The starting design is a helical minibinder that rests against a tail fiber protein, mainly through its third helix and the loop that follows.

Target: MAANQTEGFGFRQAPTVGSTPATGGQAEYKIKSGLGVGIFQNNPVSHQHTAGDDGYLQDTTAATMDDGIAGGAGWSTGTSNIQPIIGVFNGAFYINASTKKPTFANHILASTTFAKDYNTGSDDGIGLVNDNPMQEYTCKADAAVTQANLLHTFNPNDGATTGTQYEGQSTVKLDITGTAATSMFRIVRTANDPANNDASVLNSNQIVQISPAASISN

Starting design: SEEELMRRVREGKRLVMAAARAGDIPELRRLAIELKQLAEETGNPDAIAVGDLAIWMWAQVDREKYRNQ

The two are predicted to dock like this:
């Protein structure tokens, strides 16, 4: 039998999951020029709530989420950066600082600067985000997924920069080896994907939703 | 006491809904932290549900405030 394919791809929008997706499930959010940490296609994102940066996108990591659950192990207070996940990043639009031309890309590299848009007077970039809280995603699991893992929540594996700057896509997988109590995405079921549907071994494709512990899920 | 806990849970829910209607993100964050702490301390299912509600409403207000600007 063919083994599961190994390449991660972040949180890819799952096939249509109902009669009507809400109005496309994609919205525009601001990216601050010079953002220090890049954002790749299919990575989860949240808003910054830091003075001066309110409402600008950021890549979301497990450490930033502080697992999100007050009743679980690892909850912290006072210095916690509990941030709800807004959605999953699809790409960006900005005015390229070198060419002064409109640019569409599936990612923003760290510290990318933008030129001012004459129409708006702003040098903000635009991030395209699937922000429908009911959206299902496909994500590759980094270990076997057992019956006990179903309907439990897991984080993206450690968020090293994923993909190449030329590909711009996430290679993030779902970290099954962490505790089931940690909490960005809930596994709903194994994807019906013949190339990666063997949950008994690593790299199966799982259907997930944003967790209530980091945001609302269904 | 159980009665005091349920009073705090009901008041928390009221405050979350008020903050959400007002679009008050700092208040929603404050409430989420407090209600998640209460849920951790007590294990009470209603406290857990209200903490989750706080995070849900915060995410929705965040989306509504910042999307498509």
């Amino acid at each position: 039998m063919a083994a599961n394919q190994t390449e991660g791809f972040g949180f890819r929008q799952a096939p249509t999951v109902g009669s009507t997706p809400a109005t496309g499930g994609q919205a525009e959010y601001k990216i601050k020029s010079g953002l220090g940490v890049g954002i790749f296609q299919n990575n989860p994102v949240s808003h910054q709530h830091t003075a001066g940066d309110d409402g600008y996108l950021q890549d979301t990591t497990a450490a930033t989420m502080d697992d999100g659950i007050a009743g679980g192990a690892g909850w912290s207070t006072g210095t916690s950066n509990i941030q709800p996940i807004i959605g999953v990043f699809n790409g960006a639009f900005y005015i390229n600082a070198s060419t002064k031309k409109p640019t569409f890309a599936n990612h923003i590299l760290a510290s990318t600067t933008f030129a001012k848009d004459y129409n708006t007077g702003s040098d903000d970039g635009i991030g395209l985000v699937n922000d429908n809280p009911m959206q299902e995603y496909t994500c590759k699991a980094d270990a076997a997924v057992t019956q006990a893992n179903l309907l439990h929540t897991f984080n993206p594996n450690d968020g090293a920069t994923t993909g190449t700057q030329y590909e711009g896509q996430s290679t993030v997988k779902l970290d099954i080896t962490g505790t089931a109590a940690t909490s960005m995405f809930r596994i709903v079921r194994t994807a019906n994907d013949p190339a990666n549907n063997d949950a008994s071994v690593l790299n199966s494709n799982q259907i997930v939703q944003i967790s209530p512990a980091a945001s609302i899920s269904n | 006491s159980e009665e005091e806990l349920m009073r705090r849970v009901r008041e928390g829910k009221r405050l979350v809904m008020a903050a959400a209607r007002a679009g008050d993100i700092p208040e929603l964050r404050r409430l989420a932290i407090e209600l998640k702490q209460l849920a951790e301390e007590t294990g009470n299912p209603d406290a857990i549900a209200v903490g989750d509600l706080a995070i849900w409403m915060w995410a929705q207000v965040d989306r509504e405030k910042y999307r498509n600007q």

All structures and binding changes here are computational predictions, not observations. On the binder's third helix, W56 meets target P133, while W58 and A59 cover target P84. Binder D62 hydrogen-bonds to target H49, and binder R63, Y66, R67 and N68 extend the interface toward the chain's end.

The first mutant combines D52E and R67F, and the predicted effect is that binding gets much weaker. Binder D52 only grazes the target, but R67 lies against target A27 and Y29 and forms a salt bridge with target D131. Phenylalanine has no charge, which may explain the loss, although the mutant cannot be placed reliably.

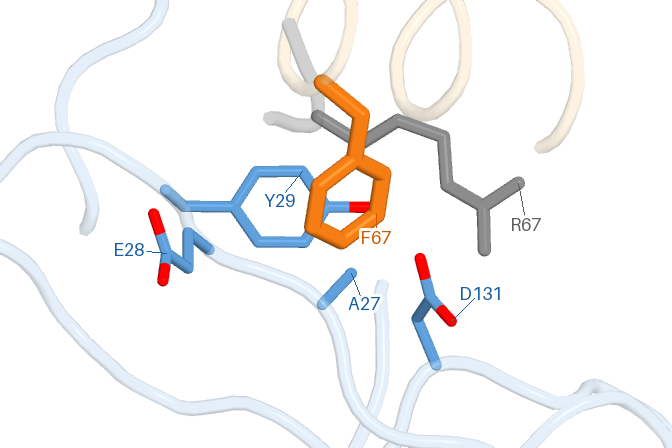
R67F is overlaid on the earlier pose near target A27, Y29 and D131, with the old side chain gray, the new one orange and target residues blue. Throughout, dashed lines are the polar contacts of just the one model drawn; the text goes by what most predictions agree on, which may be fewer bonds.

R29K with W58Y is likely a setback. Binder position 29 stays peripheral. At 58, tyrosine hydrogen-bonds to the backbone of target I82 but gives up tryptophan's packing against target H49. The larger ring may be worth more than that bond and the contacts gained elsewhere.

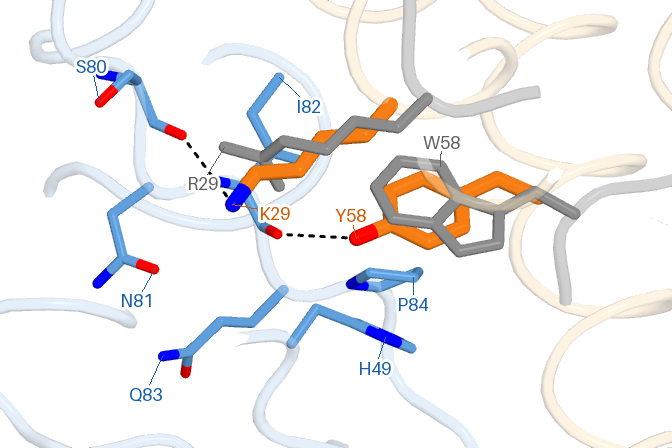
W58Y and R29K are shown with target H49, N81, I82 and P84.

Relative to the starting design, I25L with R67M is expected to be very detrimental to binding. Binder I25 merely brushes target H49, whereas methionine at 67 keeps a long side chain but cannot pair with target D131. No dependable pose emerges, so blaming the lost charge is an inference.

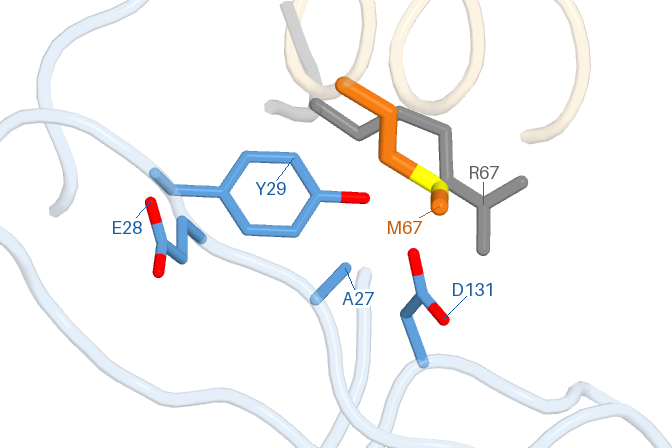
R67M is overlaid on the earlier pose beside target A27, Y29 and D131.

Once I33L and Y66L are in the sequence, predicted affinity is far lower. Binder I33 hardly reaches target I82, but Y66 nestles among target Y29, H47, D54 and G55. Leucine probably cannot replace that broad aromatic face, though the mutant's placement is uncertain.

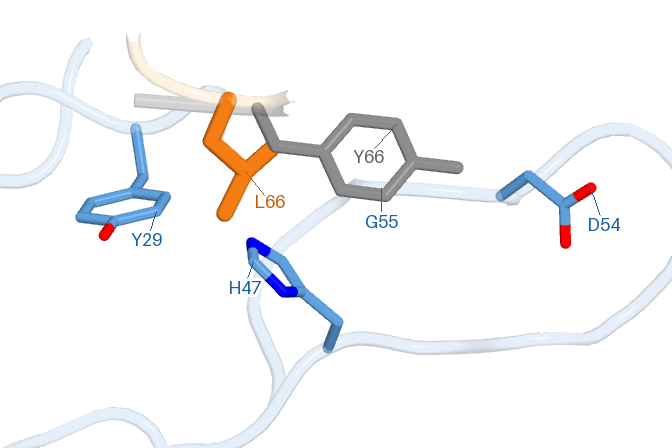
Y66L is overlaid on the earlier pose among target Y29, H47, D54 and G55.

The mutant carrying R63F and Y66K is predicted to bind much worse. Binder R63 hydrogen-bonds to the backbone of target I85, I86 and D131, which a phenylalanine side chain cannot do, and lysine removes the ring at 66. Either loss could explain why no convincing pose is found.

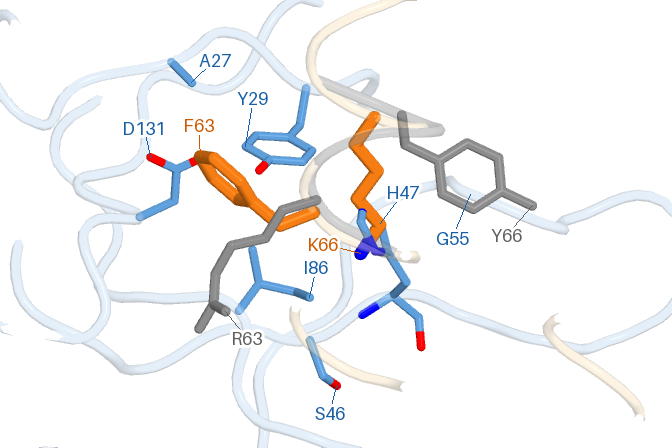
R63F and Y66K are overlaid on the earlier pose near target Y29, H47, I86 and D131.

From E40I with I55T, no real effect on affinity is expected. Binder position 40 trades a faint contact with target G72 for faint ones with target A181 and T182, while position 55 still skims target I82, P84 and P212. Such loose contacts may leave little to lose.

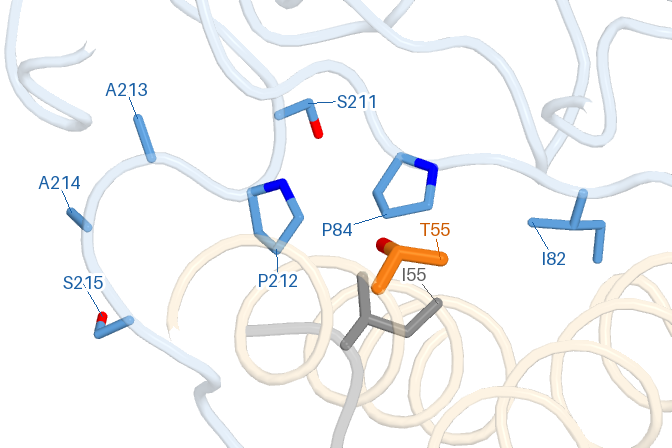
I55T is shown with target I82, P84, P212 and A213.

The predicted effect of Q37F with R67Q is that binding gets much weaker. Binder Q37 has no lasting target contact, so suspicion falls on position 67, where neutral glutamine cannot keep the salt bridge to target D131. There is no reliable pose to confirm this.

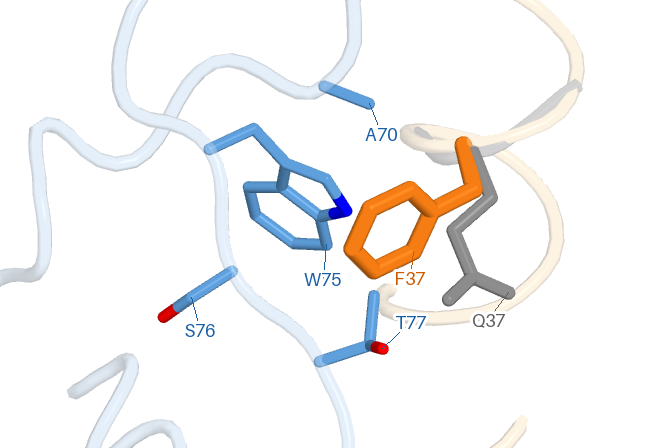
Q37F is overlaid on the earlier pose near target A70, W75, S76 and T77.

R63N with R67K is likely a major setback. Lysine preserves the charge at binder position 67, but asparagine at 63 is probably too short to reach the target backbone as arginine does. The mutant's pose is unresolved, and both substitutions may contribute.

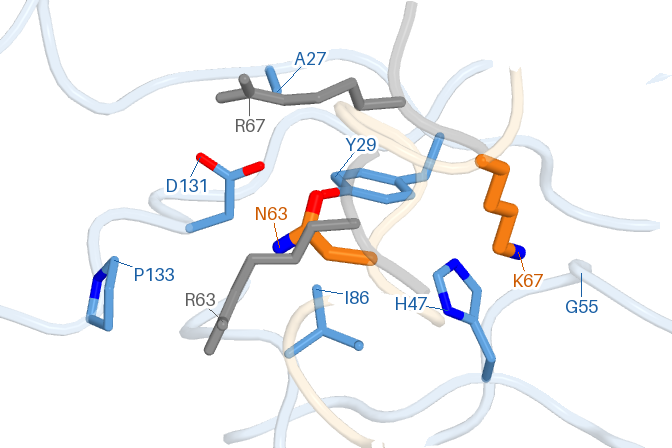
R63N and R67K are overlaid on the earlier pose beside target Y29, I86, D131 and P133.

Relative to the starting design, D52L with W56Y is expected to be beneficial for binding. Binder D52 was scarcely engaged, whereas L52 packs against target T182. The ring at 56 moves from target P133 to P212 and A213. As the pose shifts, binder K36 hydrogen-bonds to target T182, and binder I48 and I55 settle against target A181 and P84, respectively. Replacing a charge with a nonpolar side chain and shrinking the ring may together seat the helix better. This becomes the best design so far.

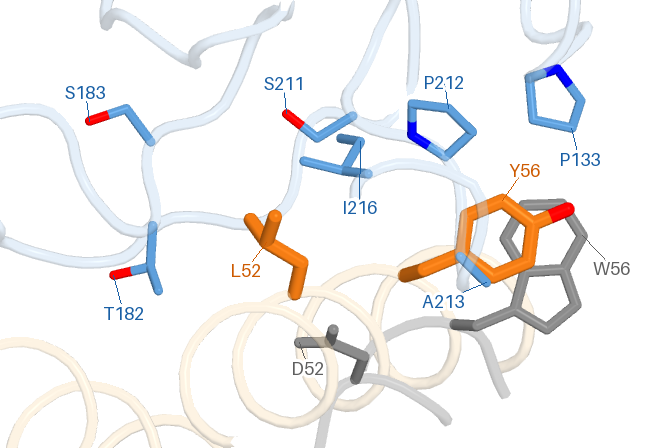
D52L and W56Y are shown with target P133, T182, P212 and A213.

Once G43Q and M57E are added, affinity is predicted to be higher. Their own contacts do not explain why: binder Q43 only grazes target A181, and position 57 has no steady partner before or after. Elsewhere, binder I25, R29 and K36 gain contacts with target H49, S80 and W75, respectively, while binder I55 and D62 lose packing against target I82 and I86. The benefit may be indirect. Both substitutions are carried forward.

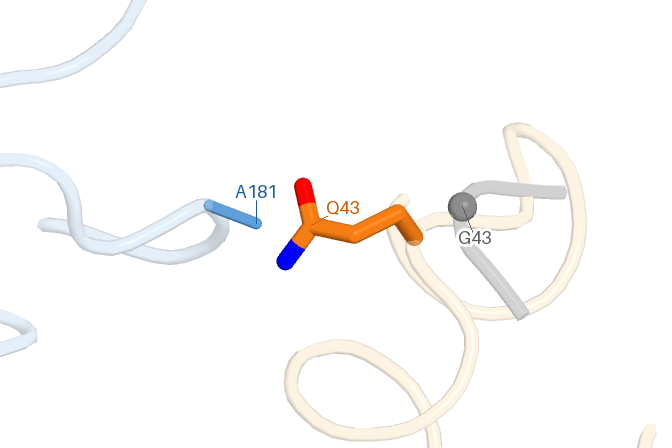
G43Q is shown beside target A181.

The mutant with D46N and D62K is predicted to bind about as well as the best design so far. Binder position 46 stays off the target. K62 exchanges the hydrogen bond to target H49 for a salt bridge with target D53, while binder I25 and W58 lose their packing on that histidine. Gains and losses seem to cancel, and neither substitution is kept.

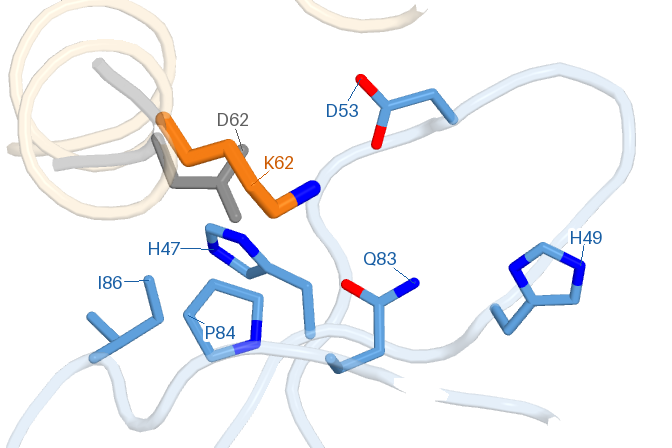
D62K is shown with target H47, H49, D53 and P84.

The expected effect of I25F with I33P on affinity is strongly detrimental. Binder F25 still meets target H49, but position 33 moves from target I82 to G74 and W75. Proline lacks the backbone hydrogen a helix needs and may distort the second helix. Consistent with this, the pose shifts, and binder R29 and K36 lose hydrogen bonds to the target backbone.

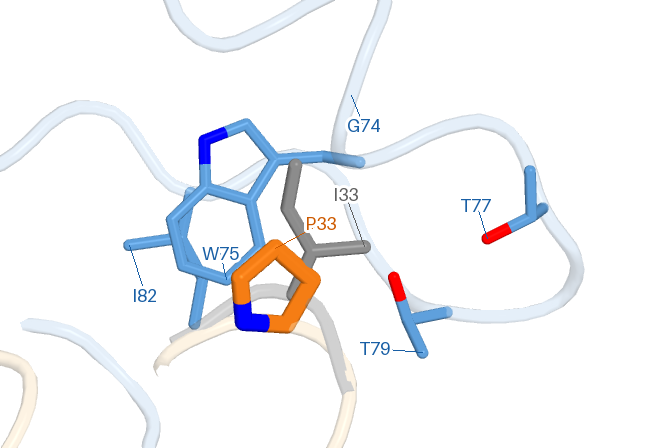
I33P is shown with target G74, W75 and I82.

With A39Q and R67K, binding is predicted to get much weaker. Binder K67 retains the salt bridge to target D131 but loses contact with target A27. The bulkier binder Q39 presses against target A181, and binder K36 loses its hydrogen bonds to target T182. Charge alone may be insufficient at 67, or Q39 may disturb its neighbors.

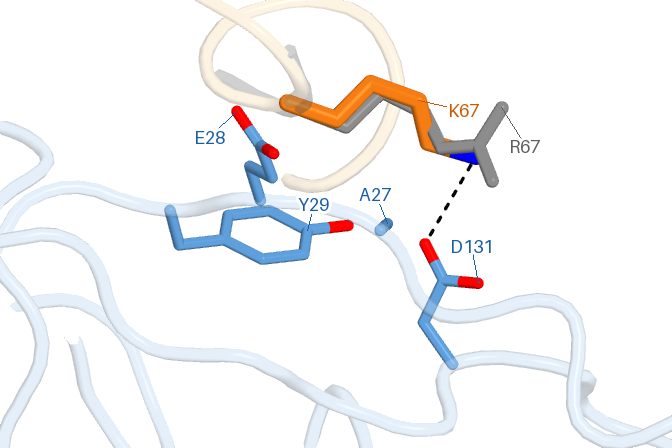
R67K is shown with target A27, Y29 and D131.

A20S with D46N is likely a wash. Binder position 20, on the first helix, has no steady target contact in either form, and N46 only just reaches target I216. Both appear too peripheral to matter, and neither is retained.

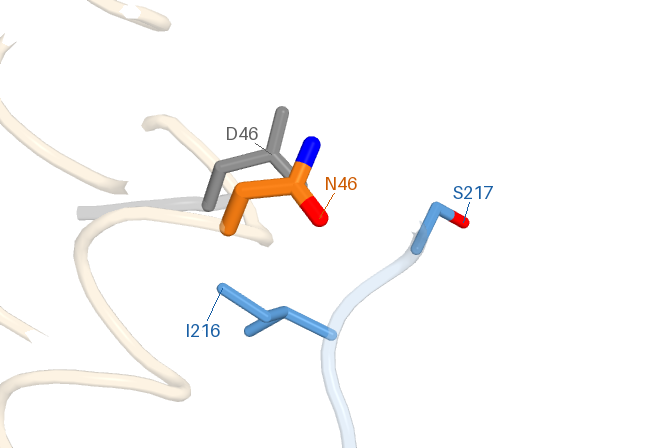
D46N is shown near target I216 and S217.

Relative to the best design so far, L52H with D62Q is expected to be neutral for binding. Binder H52 preserves leucine's packing on target T153 and T182, adding contact with target P212 and a hydrogen bond to the backbone of target A181. Binder Q62 loses the hydrogen bond to target H49, perhaps offsetting those gains. The pair is not adopted.

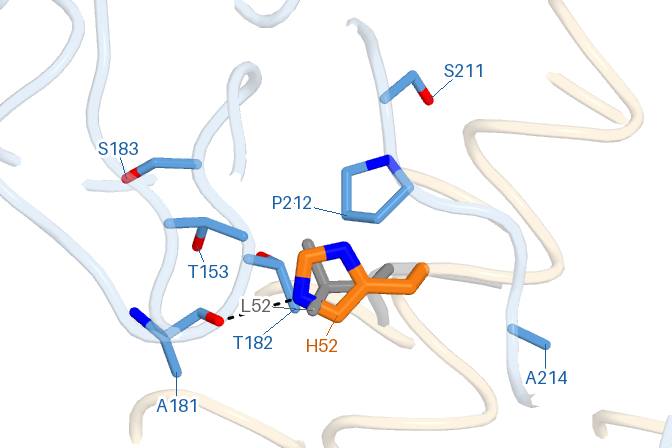
L52H is shown with target T153, A181, T182 and P212.

Once E40H and E57I are in place, expected affinity is far lower. Binder E40 hydrogen-bonds to target A181 and T182, whereas histidine leaves that loop for target I69. Binder position 57 remains unengaged, though an indirect effect is possible. The earlier tolerance of E40I suggests that this glutamate matters only once the pose brings it against the loop.

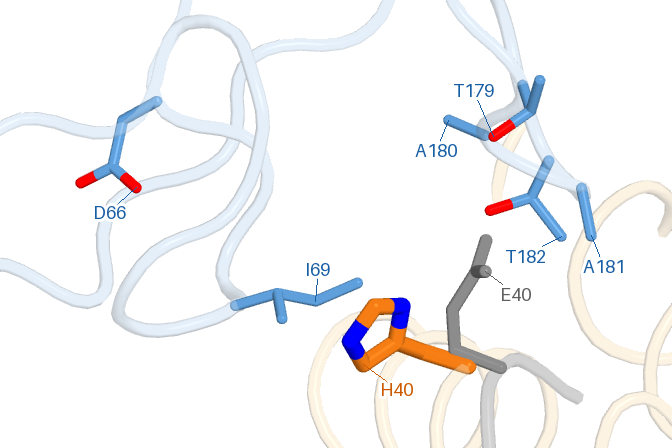
E40H is shown with target I69, A180, A181 and T182.

The best design overall carries G43Q, D52L, W56Y and M57E. It is predicted to bind far better than the start, with a confidently modelled interface.

Final design: SEEELMRRVREGKRLVMAAARAGDIPELRRLAIELKQLAEETQNPDAIAVGLLAIYEWAQVDREKYRNQ

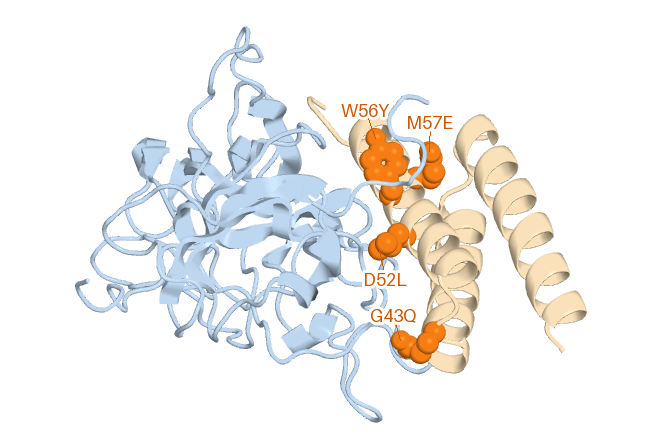
The final complex shows the target in pale blue and the binder in pale orange, with side chains that differ from the start as orange spheres.

For this target, the predictions favor arginine at binder position 63 to bond with the target backbone, tyrosine at 66 to pack by target Y29 and H47, and arginine at 67 to pair with target D131. Earlier in the third helix, they favor W58 over target H49, I82 and P84, an uncharged packing residue at 52 against target T182, and Y56 by target P212. On the second helix, binder K36 and E40 supply hydrogen bonds to the loop around target T182, while binder Q43 and E57 are favored together for unclear reasons. Binder positions 20, 46 and 62 appear more forgiving. Because substitutions come in pairs, individual roles remain inferences, but the predictions argue against replacing R63, Y66 or R67, putting proline in the second helix, or removing E40 once it engages the target.